The target was a nucleotidyltransferase domain-containing protein from Atribacterota: MIKENVGNLLKEMLQEVDYKEIILFGSRARGDYSEKSDHDILIVMKNNLTIREKMELSSILRKKLAKEGIDADFIIKSKKEINYYKTKIGNVVREVLKEGIRL

The starting design was an 88-residue minibinder: SIEKLMEALLNIVKESKFSDEEKKQIREDYKEQIKKSNPFEAIEFAIDNIKYLIKKNGNKPELLKKLKKISKAFFDELGREEDEEESQ

The binder's third helix lay across the site, meeting the target's Phe25, Ile75 and Val92, the basic Lys54 and Lys77, and an acidic cluster of Asp38, Asp40 and Asp73. Its second helix faced the target's Tyr84 to Asn91, and its fourth faced Ile51, Arg52 and Met55. All structures and binding outcomes here came from computational prediction rather than measurement.

## Variant 1: positions 29, 32 and 82

The first variant combined p.Asp29Lys, p.Glu32Asp and p.Glu82Leu. Asp29 had grazed the target's Lys88 and Asn91, Glu32 had bonded to its Tyr84 and Lys88, and Glu82 had paired with its Arg52. Relative to the starting design, the edits weakened the predicted association. The binder shifted, with Lys29 against target Lys88 and Leu82 against Arg52 and Met55. Asp32, perhaps too short in this pose, held no lasting contact.

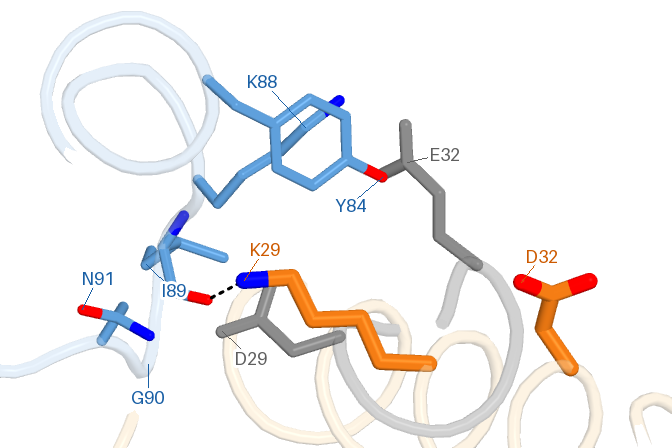
The edits p.Asp29Lys and p.Glu32Asp near target Tyr84 and Lys88, with old side chains gray, new ones orange and target residues blue. Throughout, dashed lines are the polar contacts of just the one model drawn; the text goes by what most predictions agree on, which may be fewer bonds.

## Variant 2: positions 44 and 52

Next came p.Glu44Asp and p.Tyr52Lys. Glu44 had touched the target's Ile51 and formed a salt bridge with Lys54. Tyr52 had rested on target Phe25, Val92 and Glu95 and hydrogen-bonded to Glu99. Predicted binding was greatly reduced. No reliable pose emerged, although losing a broad aromatic ring was a plausible cause.

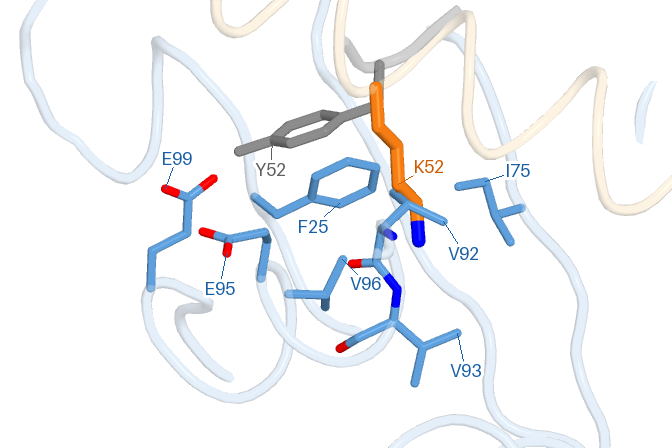
The edit p.Tyr52Lys, overlaid on the earlier pose, near target Phe25, Val92 and Glu99.

## Variant 3: position 45

The edit p.Phe45Tyr added a hydroxyl to a ring lying against the target's Tyr85 and Asn91. The modelled complex formed about as readily. Tyr45 kept both neighbours and hydrogen-bonded to Asn91, but binder Gln25 and Lys36 lost contacts, possibly cancelling any gain.

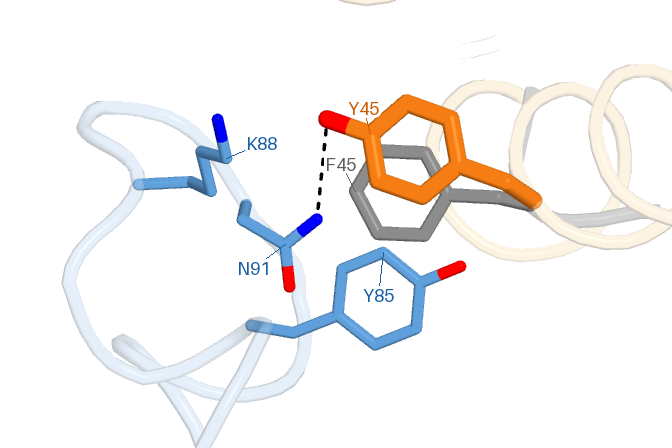
The edit p.Phe45Tyr beside target Tyr85 and Asn91.

## Variant 4: position 45

With p.Phe45Gln, the same ring gave way to a flexible amide. This strengthened the predicted association, and the variant became the working design. Gln45 still leaned on target Tyr85 and now hydrogen-bonded to Lys77. A neutral polar group that could reach this lysine apparently suited the spot better than either ring.

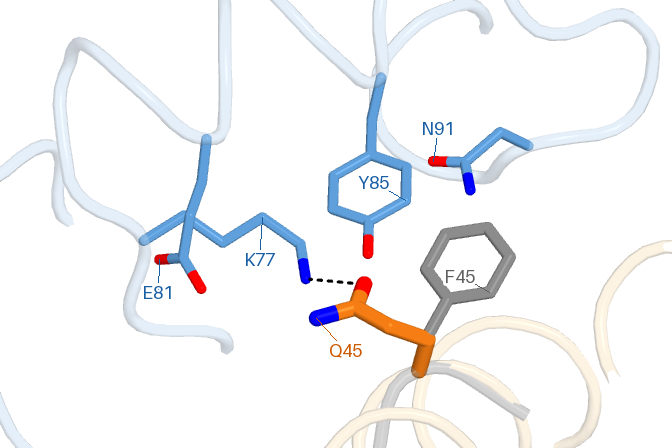
The edit p.Phe45Gln among target Lys77, Glu81 and Tyr85.

## Variant 5: positions 45, 52 and 79

This variant carried p.Gln45Arg, p.Tyr52Arg and p.Gly79Asp. Gln45 had bonded to target Lys77, Tyr52 had covered Phe25 and Val92, and Gly79 had only brushed Arg52. Binding was predicted to fall sharply. Without a dependable pose, the cause was unclear, though arginine may have fitted poorly on tyrosine's partly hydrophobic seat.

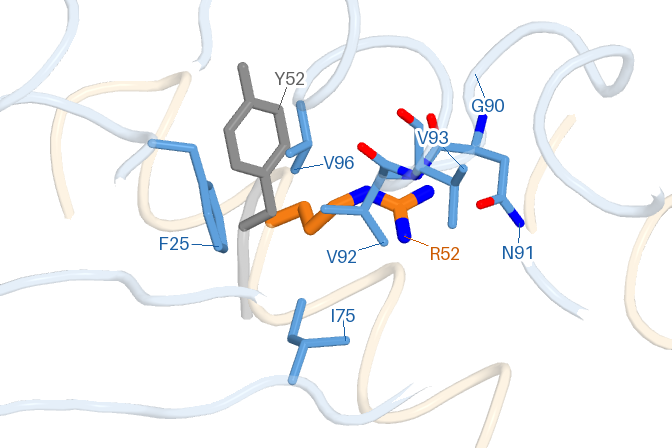
The edit p.Tyr52Arg, overlaid on the earlier pose, near target Phe25 and Val92.

## Variant 6: position 75

The edit p.Phe75Ile replaced a ring resting on the target's Met55. The complex was predicted to form about as readily. Ile75 made the same contact, suggesting that aromaticity was unnecessary here. The working design kept phenylalanine.

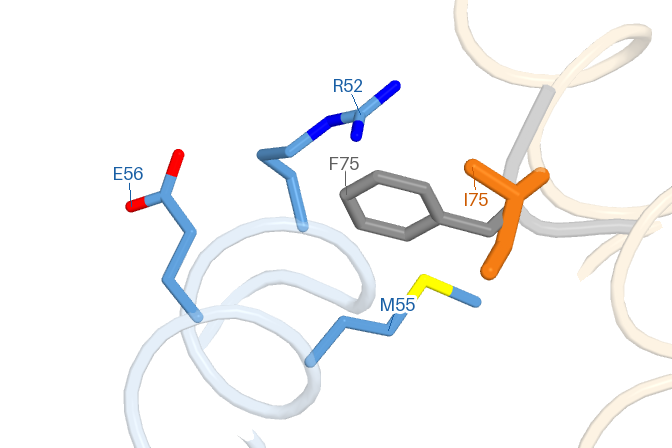
The edit p.Phe75Ile beside target Met55.

## Variant 7: positions 44 and 52

Here p.Glu44Met removed the partner of target Lys54, and p.Tyr52Gln removed the ring between Phe25, Val92 and Glu99. Together they weakened the computed association. Met44 lay against target Ile51 and Lys54, and Gln52 kept tyrosine's packing partners but missed Glu99. Binder Asp48 also parted from Lys77. Nonpolar contact seemingly did not repay the lost polar bonds.

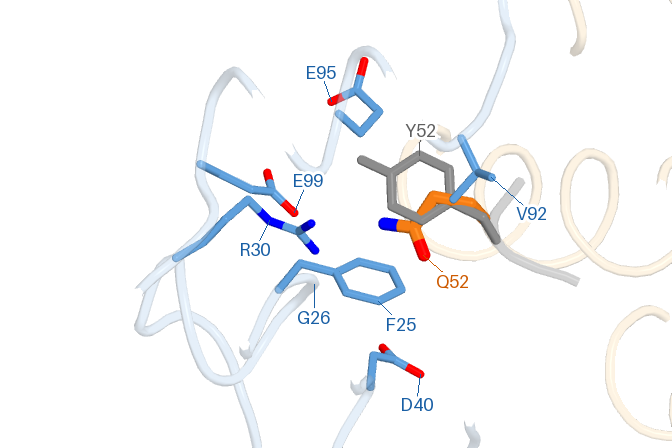
The edit p.Tyr52Gln near target Phe25, Val92, Glu95 and Glu99.

## Variant 8: position 82

The edit p.Glu82Ala removed the acid paired with the target's Arg52. Predicted binding was essentially unchanged, and the edit was not kept. Ala82 scarcely reached the arginine, so the salt bridge had probably contributed little, as is common for ion pairs exposed to water.

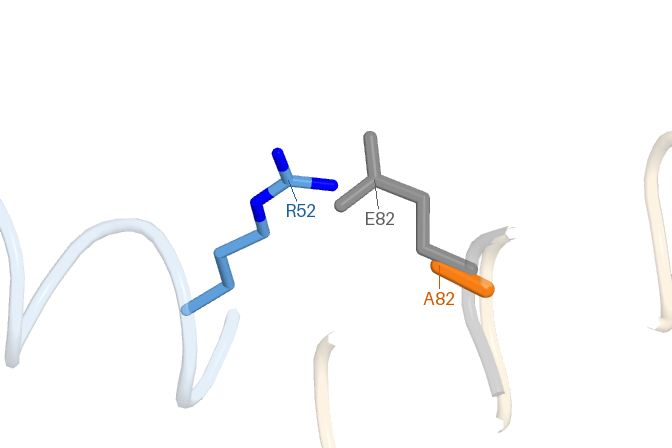
The edit p.Glu82Ala beside target Arg52.

## Variant 9: positions 32, 51 and 55

The edits were p.Glu32Asp, p.Lys51Glu and p.Lys55Arg. In the working design, Glu32 only skimmed target Tyr84 and Lys88, Lys51 skimmed Asp73, and Lys55 bridged Asp38, Asp40 and Asp73. The modelled complex formed less readily. Asp32 paired with target Lys88, but Arg55 held only Asp73, and Glu51 brought a negative charge near that same aspartate. A poorer charge match with the acidic cluster was the likely cost.

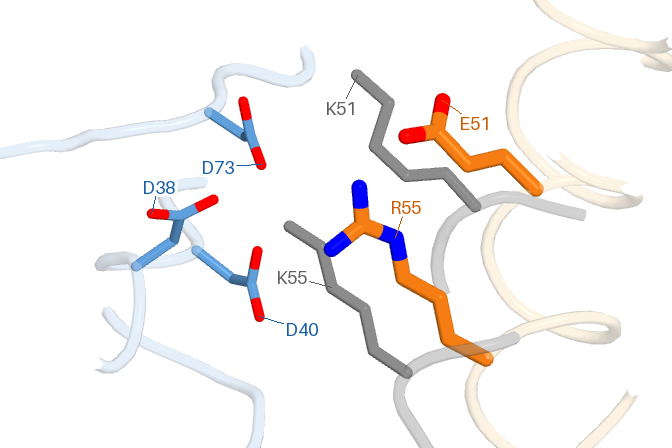
The edits p.Lys55Arg and p.Lys51Glu at target Asp38, Asp40 and Asp73.

## Variant 10: positions 32, 33 and 48

This variant joined p.Glu32Ser, p.Gln33Glu and p.Asp48Pro. The first two positions had lightly touched the target around Tyr85, while Asp48 had met Ile75 and paired with Lys77. The edits weakened the predicted association. Ser32 lost contact, Glu33 remained marginal, and Pro48 kept only target Ile75. Proline, lacking a backbone NH, may have strained the central helix.

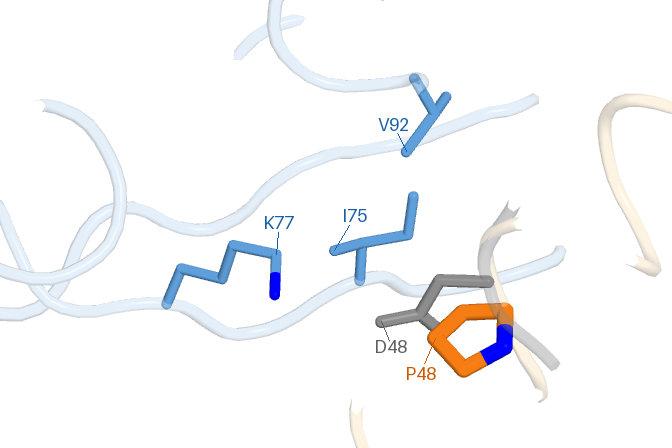
The edit p.Asp48Pro near target Ile75 and Lys77.

## Variant 11: positions 55, 78 and 82

Next were p.Lys55Leu, p.Leu78Tyr and p.Glu82Leu, at residues that had engaged the target's acidic cluster, Ile51 and Arg52 respectively. Predicted binding dropped steeply. Tyr78 and Leu82 stayed with their partners, but Leu55 merely grazed target Asp40. Since Glu82 had seemed dispensable, leaving the aspartates without their lysine was the leading suspect.

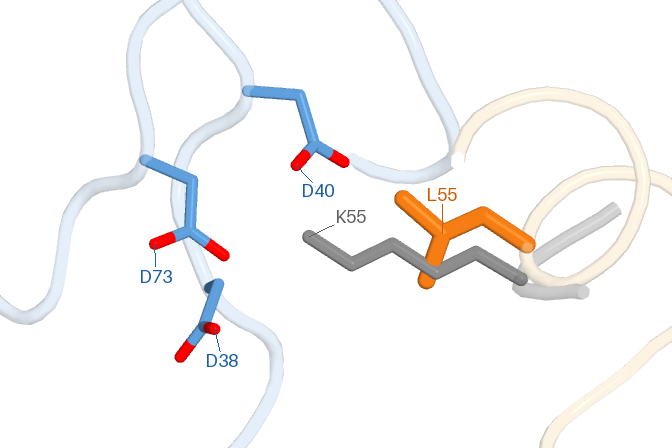
The edit p.Lys55Leu facing target Asp38, Asp40 and Asp73.

## Variant 12: positions 44 and 45

The pair p.Glu44Asp and p.Gln45Arg altered the partners of target Lys54 and Lys77. The complex was predicted to form less readily. The shorter Asp44 kept target Ile51 but lost Lys54. Arg45 bonded to Glu81 and Tyr85, yet placed a positive charge beside Lys77. Either change could have outweighed the new bonds.

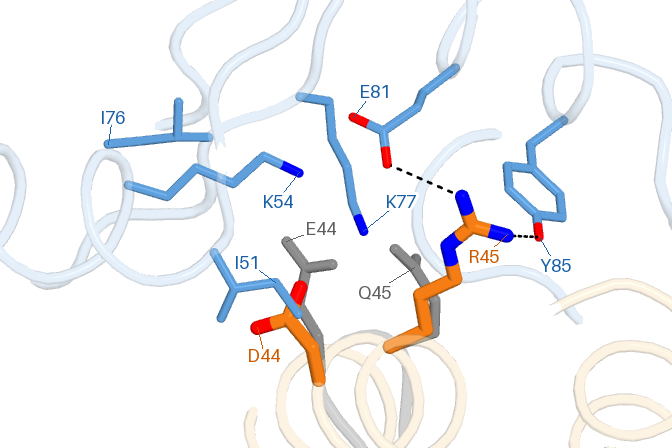
The edits p.Gln45Arg and p.Glu44Asp near target Lys54, Lys77, Glu81 and Tyr85.

## Variant 13: positions 32, 41 and 52

This variant combined p.Glu32Gln, p.Glu41Arg and p.Tyr52Lys. The glutamates had made glancing contacts, Glu32 with target Tyr84 and Lys88 and Glu41 with Ile51, while Tyr52 had sat on Phe25 and Val92. The edits greatly weakened the predicted association. The model found no convincing pose, as with every variant bearing a positive charge at 52, though that change was never tested alone.

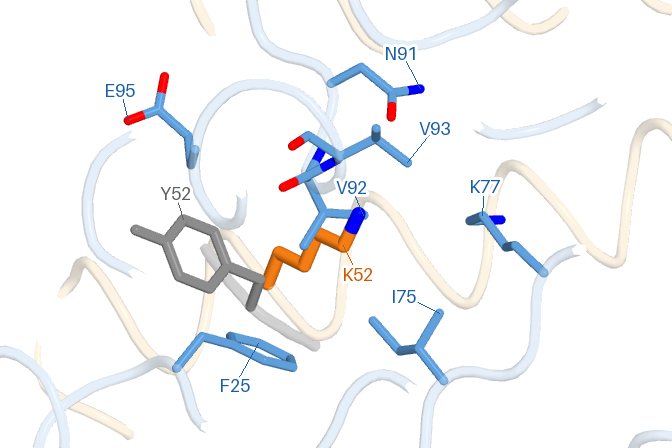
The edit p.Tyr52Lys, overlaid on the earlier pose, near target Phe25, Val92 and Glu95.

## Variant 14: position 75

The edit p.Phe75Pro revisited the ring on target Met55. Computed binding stayed about the same, and phenylalanine was retained. Pro75 still touched the methionine, so modest nonpolar contact appeared sufficient. The contacts did not explain why proline was tolerated in this helix.

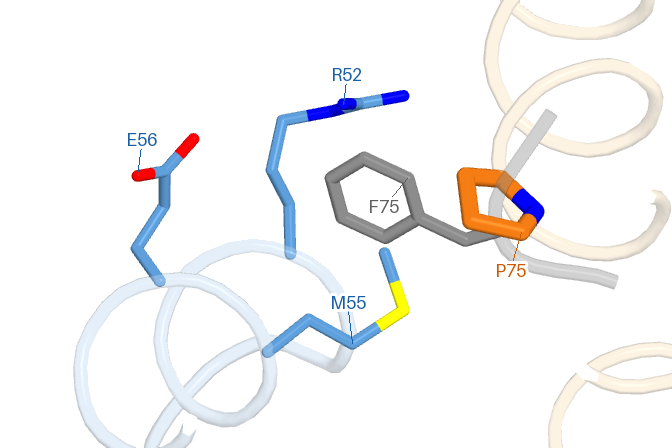
The edit p.Phe75Pro beside target Met55.

## Variant 15: positions 48 and 83

Here p.Asp48Leu replaced the acid touching target Ile75 and Lys77, while p.Asp83Glu changed a residue with no stable target contact. The modelled complex formed more readily, and both edits entered the working design. Leu48 gave up the salt bridge but stayed on Ile75, and Glu83 remained out of contact. Leucine plausibly matched that hydrophobic neighbour while, unlike proline, supporting the helix, although it was not tested separately.

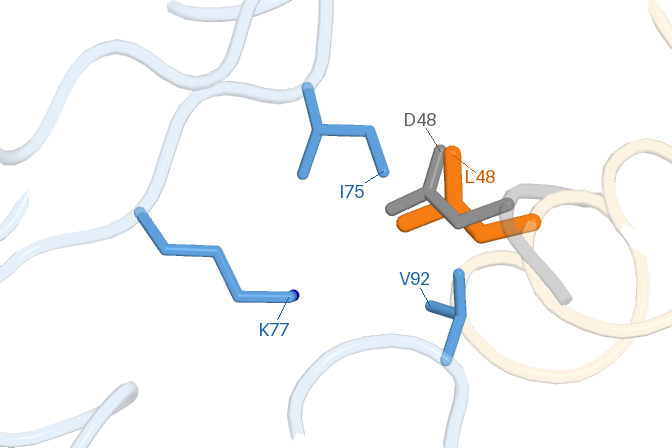
The edit p.Asp48Leu near target Ile75 and Lys77.

## Variant 16: positions 49, 51 and 78

The edits were p.Asn49Gln, p.Lys51Ile and p.Leu78Phe. Asn49 had hydrogen-bonded to the backbone of target Val92, Lys51 had brushed Asp73, and Leu78 had rested on Ile51. The predicted association weakened. Gln49 added a bond to the target's Gly90 backbone and Phe78 reached Arg52, while the new isoleucine lost contact. However, binder Tyr52 lost Phe25 and Glu99, and Lys55 lost Asp38. The bulkier residues may have nudged these anchors out of place.

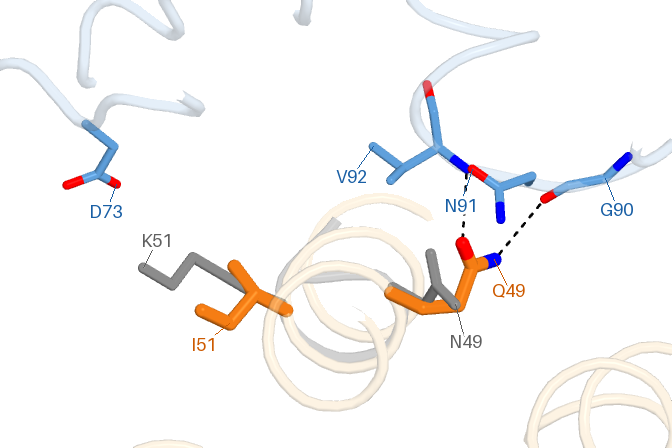
The edits p.Asn49Gln and p.Lys51Ile near target Asp73, Gly90 and Val92.

## Variant 17: positions 44, 51 and 55

The edits p.Glu44Trp, p.Lys51Tyr and p.Lys55Tyr put aromatics where charged residues had faced target Lys54 and the acidic cluster. Predicted binding was reduced. Trp44 touched target Ile51, but neither new tyrosine found a steady partner. The binder shifted, pulling Leu48 off Ile75 and Tyr52 off Phe25 and Glu99. The lost ion pairs had probably helped to position the helix.

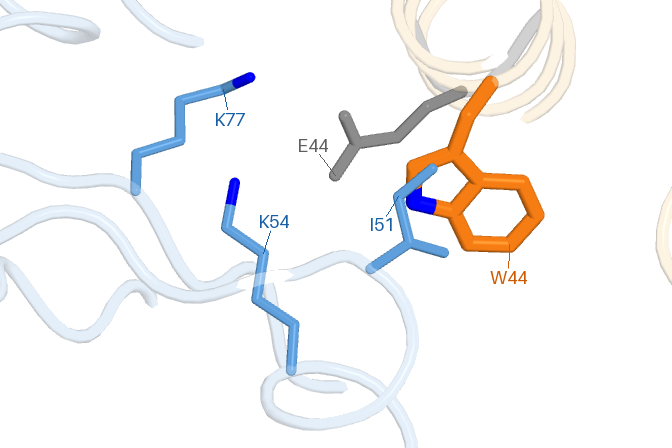
The edit p.Glu44Trp near target Ile51, Lys54 and Lys77.

## Variant 18: positions 29, 31 and 86

This variant carried p.Asp29Asn, p.Lys31Arg and p.Glu86Lys. Only Asp29 had touched the target, lightly, at Lys88 and Asn91. The complex was predicted to form more readily, and all three edits were kept. Asn29 hydrogen-bonded to the backbone of target Ile89, and binder Lys51 settled against Asp73, while Arg31 and Lys86 made no lasting contact. An amide can donate a hydrogen bond where a carboxylate cannot, which may have helped, but the credit could not be divided.

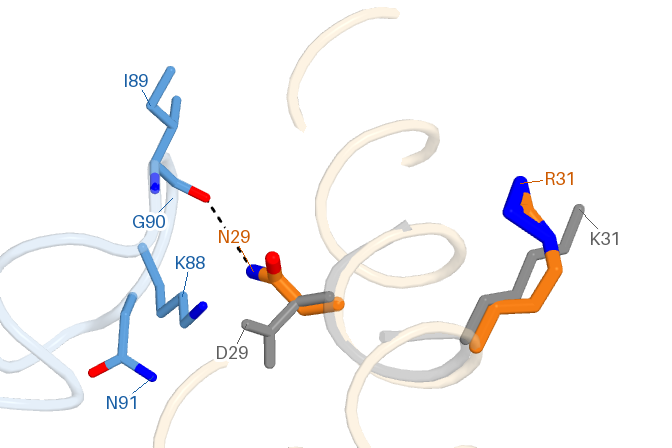
The edits p.Asp29Asn and p.Lys31Arg near target Lys88 to Asn91.

## The resulting design

Variant 18 was the best overall, with a confidently modelled interface and far better predicted binding than the start. It carried p.Asp29Asn, p.Lys31Arg, p.Phe45Gln, p.Asp48Leu, p.Asp83Glu and p.Glu86Lys.

Its sequence was: SIEKLMEALLNIVKESKFSDEEKKQIRENYREQIKKSNPFEAIEQAILNIKYLIKKNGNKPELLKKLKKISKAFFDELGREEEEEKSQ

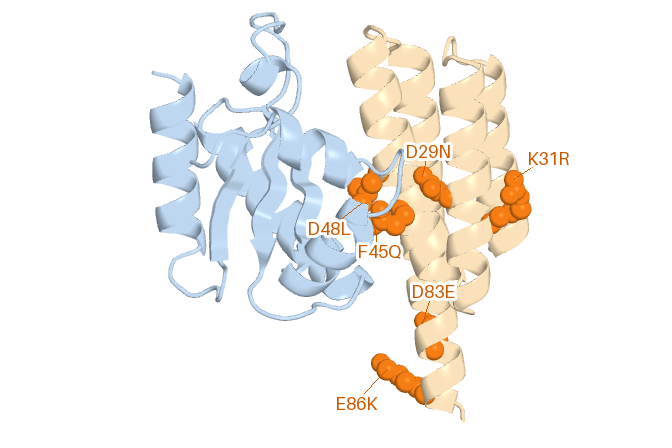
The final complex, with the target pale blue, the binder pale orange and side chains that differ from the start as orange spheres.

## What this target wanted

The predictions favored an interface carried by the binder's third helix. Tyr52 covered target Phe25 and Val92 and, in the final model, hydrogen-bonded to Arg30 and Glu99. Lys55, supported by Lys51, answered the acidic cluster, and Glu44 had the length and charge to pair with target Lys54. Between them, the models favored a neutral amide at 45 for target Lys77, a helix-friendly hydrophobe at 48 for Ile75, and asparagine at 49 for the Val92 backbone.

At the edges, the favored design offered a hydrogen-bond donor at 29 to the target's Ile89 backbone and nonpolar residues at 74, 75 and 78 to its Ile51 and Met55. Positions 75 and 82 tolerated substitution.

The predictions disfavored variants with a positive charge at 45 or 52, an acid at 51, proline at 48, or any tested replacement of Glu44, Tyr52 or Lys55. These warnings all came from combined edits, so they applied more firmly to the combinations than to any single residue.